# Reading a nanobody's interface with YjcQ, one mutant at a time

The starting design is a 124-residue nanobody whose long CDR3 loop lies across the YjcQ protein of Lactococcus lactis subsp. cremoris, with CDR1 alongside. All structures and binding effects described here come from a structure prediction model, not from laboratory experiments.

Target sequence: MAKDDFFYISYKILAYLYHAMKKGEKIDPGVFDPQNYRVSYPYLNDILEELKENGYIKGVSFIETKDGKLITGLSDIKITIKTRIAS

Starting nanobody: QVQLVESGGSLVQPGGSLRLSCAASGRPFSNLAMGWFRQAPGKEREFVAAISKSGGSTNYADSAKGRFTLSRDNTKNTVYLQMNSLKPDDTAVYYCAANFADYPTPYEEAYYYWGQGTQVTVSS

Predicted starting complex, target first:
């Protein structure tokens, strides 16, 4: 529940994307169900935004709405060269 | 893996009513926020209505307010779009969509799962 689940969830998402890229498999949007990680939708969005801002993923965008931040473009999400080097 | 299957589209006369259904499978239905979009020939797909995971919050496009009602039945893993006072302008293919957001968003880019669509035709 502490700082470890932020990094753990980040690791799981990046590992999944890396594996899918290597195998040529389509991304299953179910990996982005916050319930998989027992976290809230905003918390998972914060993780994904951090991954994007640090250059680990691309293809997603975030829209600020009156009800909160909304992620778009998850169907097109990809890892970057930075992620491949770090693995 | 979420599969969405729409049903209920048909030909109706102006002023008529129609109820669309969308059955979801593959994930716990309570994890899904659900939406309806439509696309008329030659037009871009547009938002119609959306409902939160719990069913406690809904969002309607201006063209749907007062005429369409979206509800969900979590025991049947199904959402329903009740369409009343139908007009020729409502003619379109209606698509069910789903995502994991906490609120009923009108932004189609936030939806990950889509059905194949059901045709609604409003014509005299």

Numbering runs sequentially along each chain and follows no antibody scheme. In CDR1, Arg27 forms a salt bridge with the target's Asp33, and Asn31 hydrogen-bonds to the same residue. CDR3 covers the target's Pro29 to Pro34, Tyr41, and the stretch from Ile63 to Leu74.

Each mutant is built on and compared with the reference, meaning the best design so far.

## 1. What does Ala110→Tyr do?

Ala110, in CDR3, rests against Leu70 on a strand of the target.

Result: The mutant is predicted to bind far worse, and no reliable pose emerges. The ring probably needs more room than this spot offers.

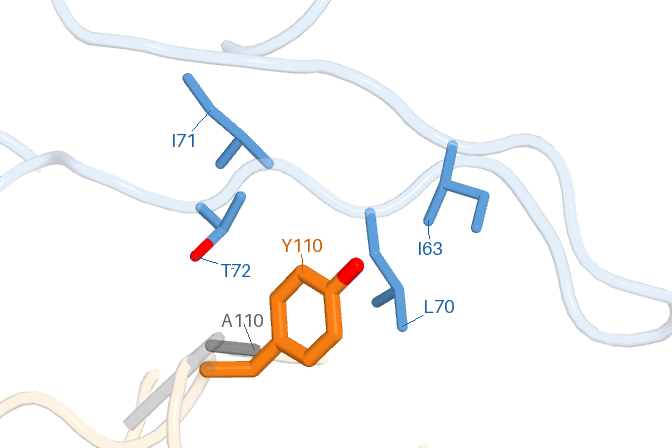
Ala110→Tyr near the target's Leu70 and Thr72, with the old side chain gray, the new one orange and target residues blue. In every panel, a dashed line is a polar contact in that particular model; some don't hold up in repeat predictions, and the text doesn't count them.

## 2. How does Phe100→Leu + Tyr113→His fare?

In CDR3, Phe100 lies against the target's Gly30, Phe32, Asp33 and Pro34. Tyr113 touches the target's Pro29 and hydrogen-bonds to its Gly30 backbone.

Result: The modelled interface deteriorates sharply, leaving the nanobody without a dependable placement. Losing either six-membered ring could weaken packing, but the two effects cannot be separated.

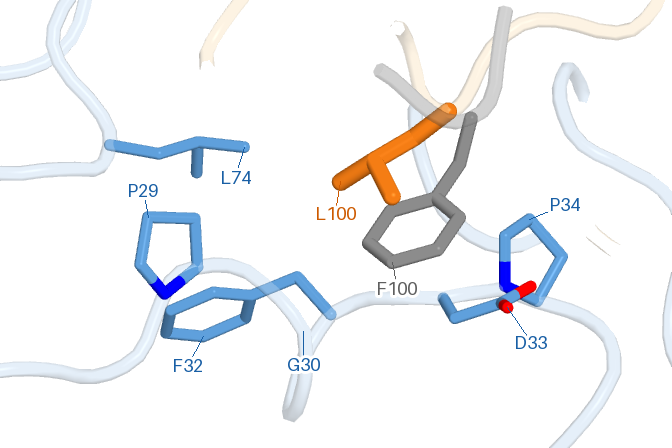
Phe100→Leu beside the target's Gly30, Phe32, Asp33 and Pro34.

## 3. What happens with Tyr113→Phe?

This removes only the hydroxyl from the residue that meets the target's Pro29 and Gly30.

Result: The mutant is predicted to bind better and becomes the reference. Phe113 still covers Pro29, while the nanobody's Arg27 takes over hydrogen bonding to the Gly30 backbone. Its Tyr103 loses a bond to the target's Gly68 backbone. The ring seems to be the useful part of residue 113.

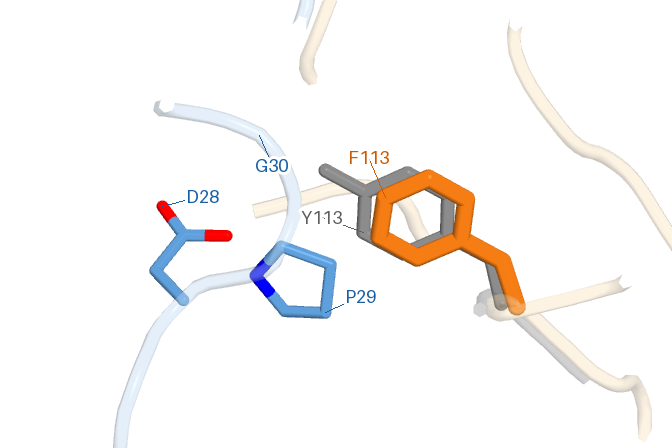
Tyr113→Phe with the target's Asp28, Pro29 and Gly30.

## 4. What comes of Asp102→Ser + Thr105→Gly?

Both sit in CDR3, where Asp102 grazes the target's Tyr41 and Pro42, and Thr105 leans on its Leu70.

Result: Predicted binding is worse. Ser102 and the neighboring Tyr103 settle against the target's Tyr41, but Gly105 makes no lasting contact, and the nanobody's Arg27 loses its hydrogen bond to the target's Asn36. Glycine may loosen the loop, though either substitution could be responsible.

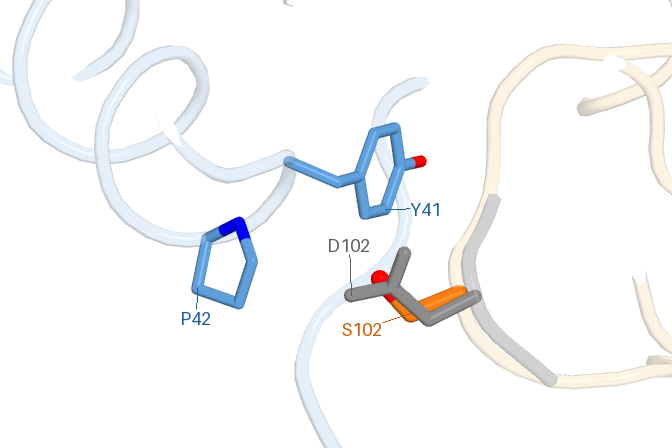
Asp102→Ser next to the target's Tyr41 and Pro42.

## 5. Does Tyr103→Lys + Tyr107→Asn shift anything?

These CDR3 tyrosines meet the target's Asp67 (Tyr103) and its Thr65 and Leu70 (Tyr107).

Result: Predicted binding is about the same, so the reference stays. Lys103 lies against Asp67, while Asn107 only brushes the target's Ile63, Leu70 and Thr72. Neither ring appears essential, although a gain at one position could mask a loss at the other.

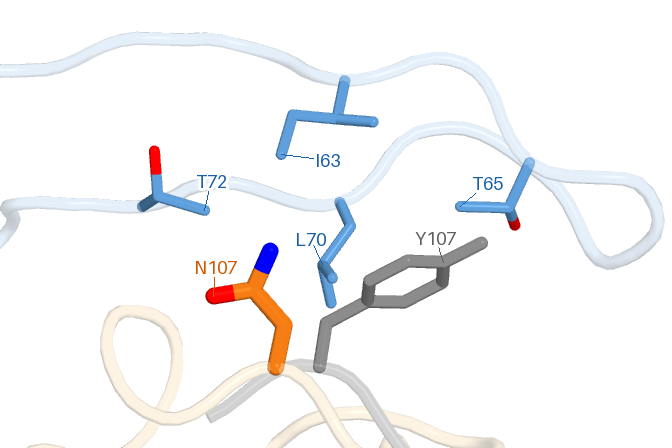
Tyr107→Asn among the target's Ile63, Thr65, Leu70 and Thr72.

## 6. What is the effect of Phe113→Thr?

The ring of Phe113 sits on the target's Pro29.

Result: The modelled interface deteriorates. Thr113 has no consistent contact with the target, plausibly because a short, branched side chain cannot cover proline as a flat ring does.

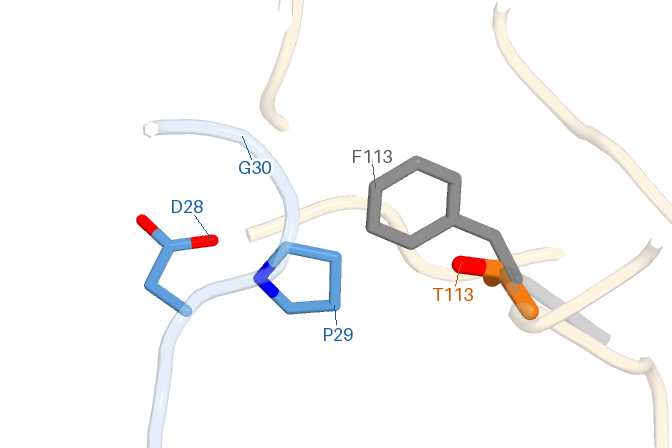
Phe113→Thr by the target's Asp28, Pro29 and Gly30.

## 7. How does Phe100→Gly turn out?

This removes the side chain that spans the target's Gly30, Phe32, Asp33 and Pro34.

Result: Much worse binding is predicted, with no trustworthy pose. The lone substitution suggests that Phe100 is an anchor, though glycine's flexibility may add to the loss.

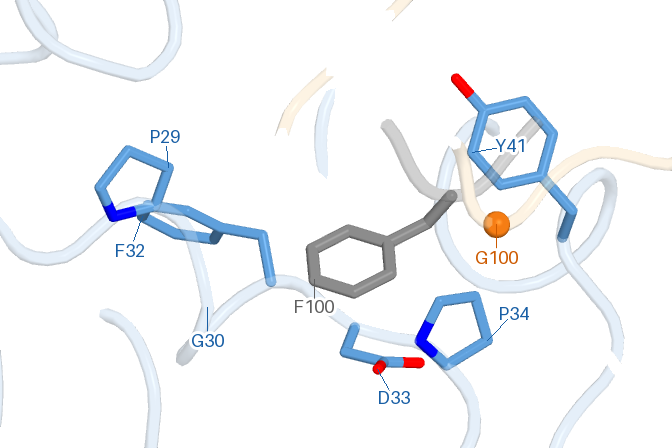
Phe100→Gly facing the target's Gly30, Phe32, Asp33 and Pro34.

## 8. What about Ala101→Tyr + Ala110→Leu?

These CDR3 alanines touch the target's Tyr41 and Leu70, respectively.

Result: The mutant is predicted to bind far worse and cannot be placed with confidence. Crowding is a likely cause, as with tyrosine at 110, but the pair does not reveal which position is responsible.

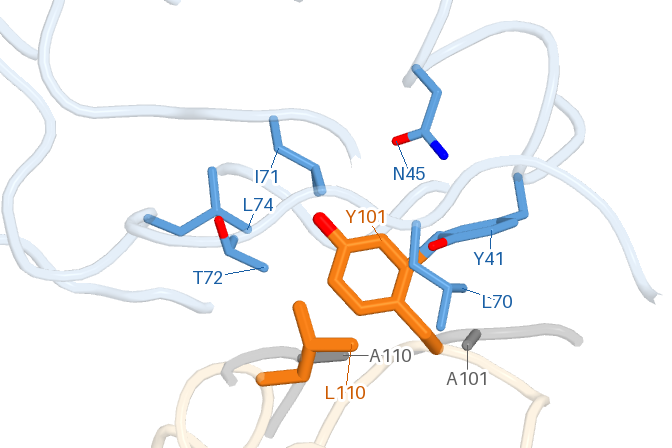
Ala101→Tyr + Ala110→Leu near the target's Tyr41, Asn45, Leu70 and Thr72.

## 9. Where does Phe113→Leu lead?

The residue on the target's Pro29 stays hydrophobic but is no longer aromatic.

Result: The modelled interface deteriorates severely. Leu113 has no stable hold on the target, and CDR1 loses packing against the target's Gly30, Asp33 and Gln35, even as CDR3 gains contacts elsewhere. Hydrophobicity alone apparently cannot replace the ring's shape.

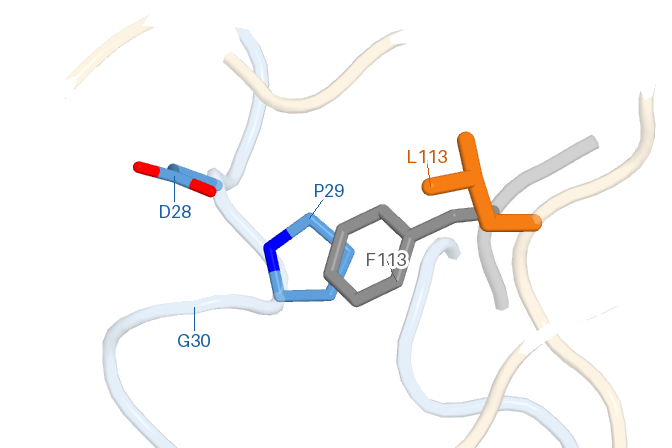
Phe113→Leu alongside the target's Asp28, Pro29 and Gly30.

## 10. What does Thr105→Pro do?

Thr105 contacts the target's Leu70 from the middle of CDR3.

Result: This mutant is predicted to bind worse. Pro105 still touches Leu70, so the contacts offer no explanation. A stiffer backbone or the missing hydroxyl might alter the loop.

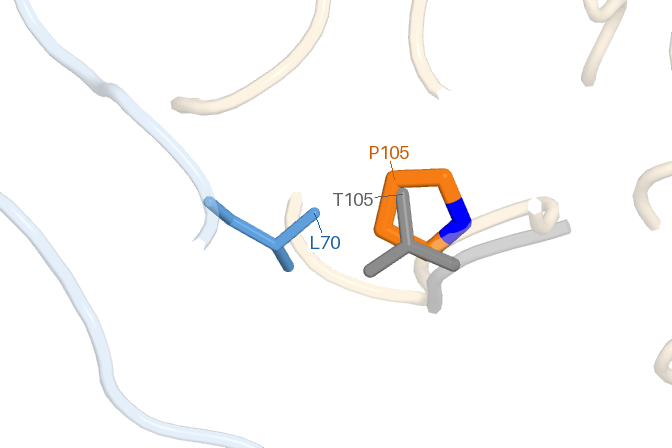
Thr105→Pro against the target's Leu70.

## 11. How does Asp102→Tyr fare?

Asp102 makes only glancing contact with the target's Tyr41 and Pro42.

Result: Predicted binding is far worse. Yet Tyr102 lies against the target's Ser40, Tyr41 and Pro42 and hydrogen-bonds to the Tyr41 backbone. These added contacts do not account for the loss; perhaps aspartate helps shape the loop.

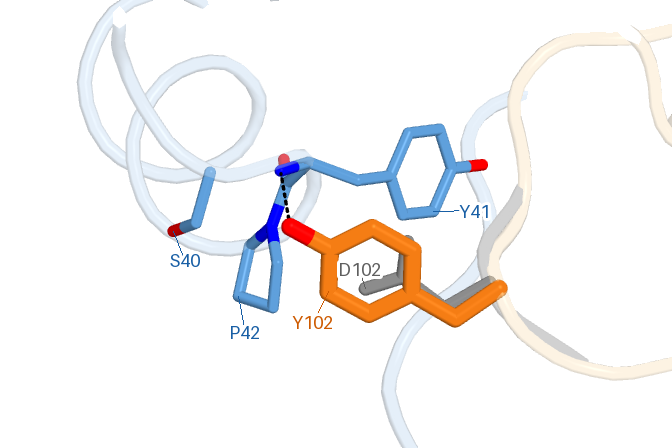
Asp102→Tyr with the target's Ser40, Tyr41 and Pro42.

## 12. What follows from Thr105→Met?

A long, flexible side chain replaces the threonine on the target's Leu70.

Result: The modelled interface deteriorates greatly. Met105 keeps the Leu70 contact, while the nanobody's Arg27 loses packing against the target's Asp33. Since proline also fares worse despite reaching Leu70, threonine's particular shape or hydroxyl may matter.

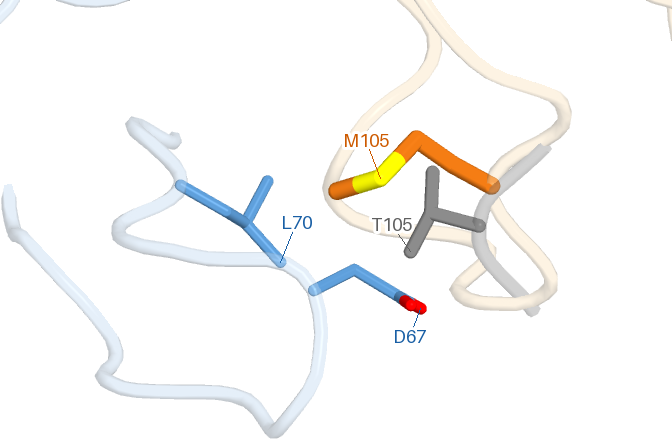
Thr105→Met near the target's Asp67 and Leu70.

## 13. What happens with Asn31→Leu?

In CDR1, Asn31 hydrogen-bonds to the target's Asp33 and sits against both Asp33 and Gln35.

Result: The mutant is predicted to bind worse. Leu31 retains only Gln35, and the nanobody's Arg27 loses its bond to the target's Asn36. This polar patch probably favors a hydrogen-bond donor, which leucine's side chain lacks.

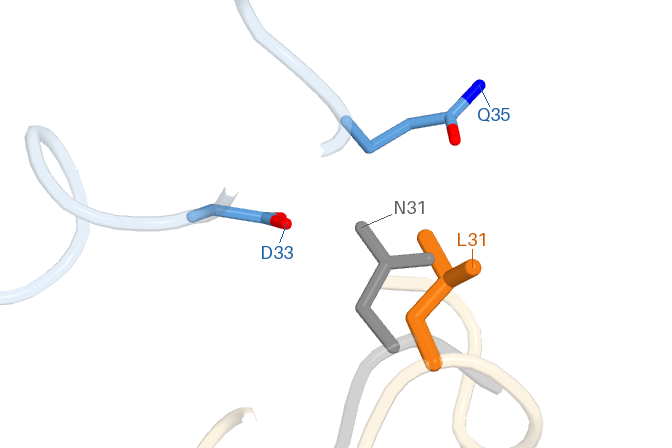
Asn31→Leu beside the target's Asp33 and Gln35.

## 14. What is the effect of Tyr103→Ile?

Tyr103 lies against Asp67 in a loop of the target.

Result: The modelled interface holds roughly level, and the reference is kept. Ile103 touches the target's Asp67 and Leu70. This position evidently does not need an aromatic ring.

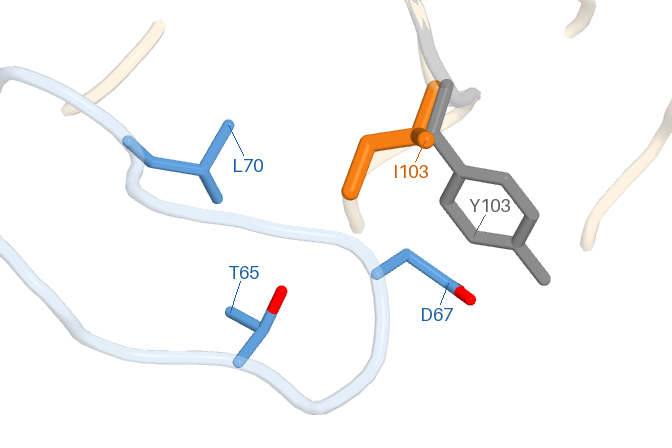
Tyr103→Ile by the target's Thr65, Asp67 and Leu70.

## 15. What comes of Asn31→His + Tyr112→Pro?

Asn31 meets the target's Asp33 and Gln35, while Tyr112, in CDR3, covers its Pro29 and Leu74.

Result: The modelled interface improves, making this mutant the reference. His31 hydrogen-bonds to both Asp33 and Gln35, Pro112 keeps Pro29, and the nanobody's Phe100 now reaches the target's Tyr41. Histidine may suit the polar patch and proline may steady the loop, but neither can be credited alone.

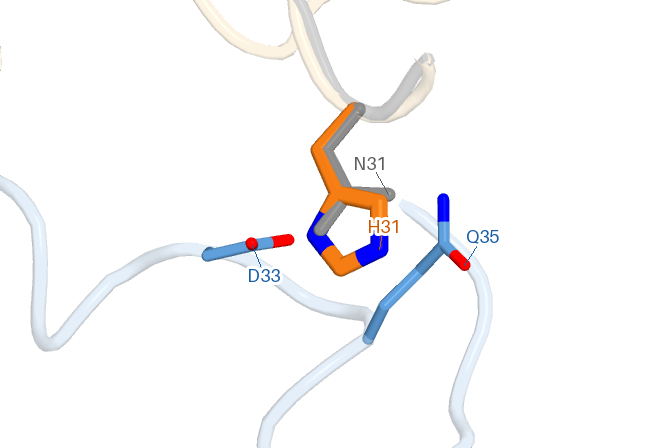
Asn31→His next to the target's Asp33 and Gln35.

## 16. How does Tyr103→Asp turn out?

This puts an acidic side chain in place of the ring touching the target's Asp67.

Result: The mutant is predicted to bind better and takes over as the reference. Asp103 sits close to Asp67, where like charges would ordinarily repel. The nanobody also loses hydrogen bonds from His31 to the target's Gln35 and from the framework Gln1 backbone to the target's Asp28. The contacts leave this gain unexplained.

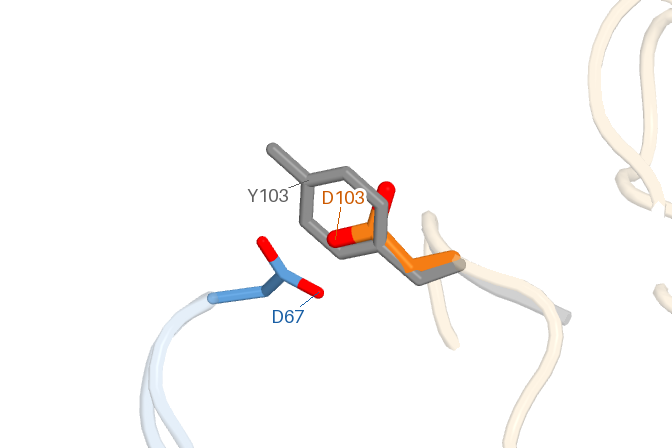
Tyr103→Asp beside the target's Asp67.

## 17. What does Ala101→Met do?

Ala101 presents just a methyl group to the target's Tyr41.

Result: Far worse binding is predicted. Met101 reaches the target's Tyr41 and Leu70, but the nanobody's Phe100 comes off Tyr41 and its Asp103 leaves the target's Asp67. The longer side chain seems to push its neighbors out of place.

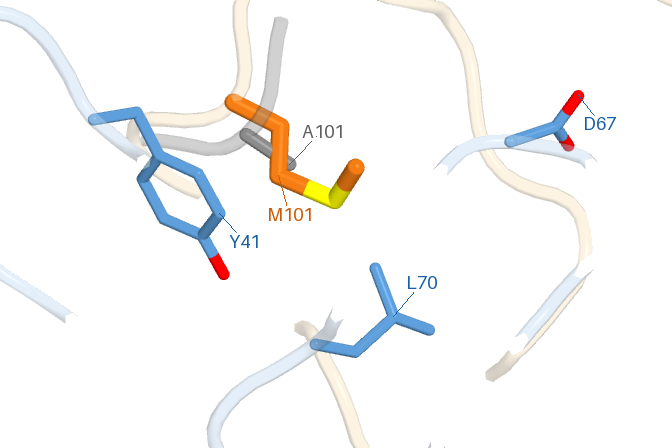
Ala101→Met among the target's Tyr41, Asp67 and Leu70.

## 18. What about Phe113→Asn?

A small amide replaces the ring on the target's Pro29.

Result: The modelled interface deteriorates drastically, and no convincing pose remains. As with threonine and leucine, the likely problem is the missing aromatic face.

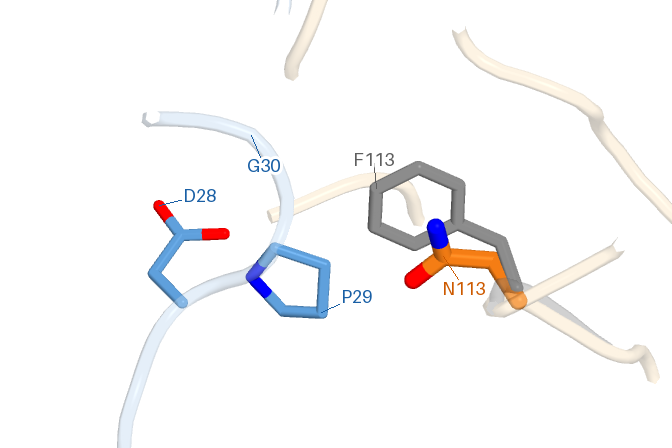
Phe113→Asn, laid onto the earlier design's pose, near the target's Asp28, Pro29 and Gly30.

## 19. Where does Ala101→Glu lead?

The alanine against the target's Tyr41 becomes longer and negatively charged.

Result: The mutant is predicted to bind far worse, and its placement is uncertain. Given methionine's result, size is the likely shared problem, and burying a charge could add to it.

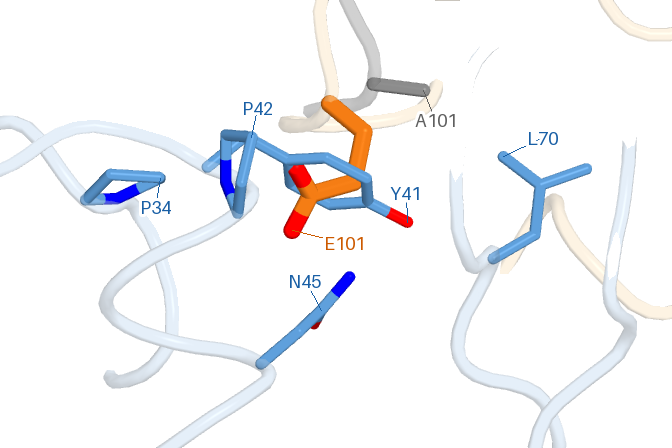
Ala101→Glu, laid onto the earlier design's pose, near the target's Pro34, Tyr41, Pro42 and Leu70.

## The final design

The best design overall is mutant 16, carrying Asn31→His + Tyr103→Asp + Tyr112→Pro + Tyr113→Phe. It is predicted to bind far better than the start, and its interface is modelled with confidence.

Final nanobody: QVQLVESGGSLVQPGGSLRLSCAASGRPFSHLAMGWFRQAPGKEREFVAAISKSGGSTNYADSAKGRFTLSRDNTKNTVYLQMNSLKPDDTAVYYCAANFADDPTPYEEAYPFWGQGTQVTVSS

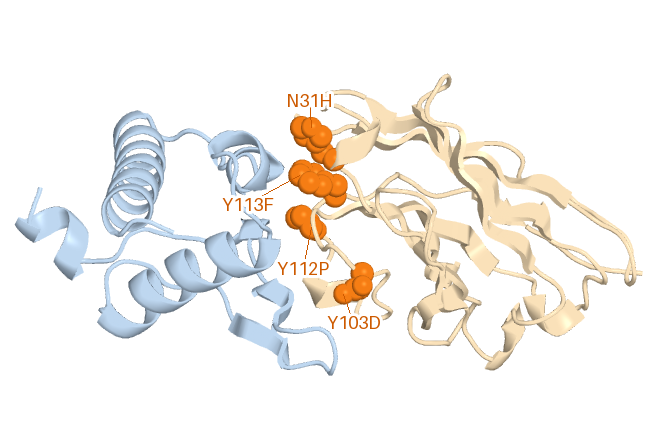
The final complex, with the target pale blue, the nanobody pale orange and the side chains that differ from the start as orange spheres.

## What YjcQ wants from a binder

The predictions favor aromatic rings on the target's Pro29 to Pro34 patch, with the nanobody's Phe100 across Gly30 to Pro34 and its Phe113 on Pro29. At 113, phenylalanine beats tyrosine, and every nonaromatic replacement tried does worse.

Beside that patch, the target's Asp33 and Gln35 appear to want polar partners. The nanobody's Arg27, never varied, supplies a salt bridge to Asp33, and position 31 does best with a hydrogen-bond donor. His31 is favored together with Pro112, which rests on the target's Pro29 and Leu74 in the final model.

Against the target's Tyr41 and Leu70, the models prefer compact residues on the nanobody: alanine at 101 and 110, aspartate at 102 and threonine at 105. Position 103 is tolerant, with aspartate ahead for unclear reasons, and Tyr107 may be replaceable, though it is changed only in a pair.

The predictions argue against stripping away the rings at 100 and 113, making 31 nonpolar, or adding bulk at 101, 102, 105 or 110, even when the larger side chain touches more of the target.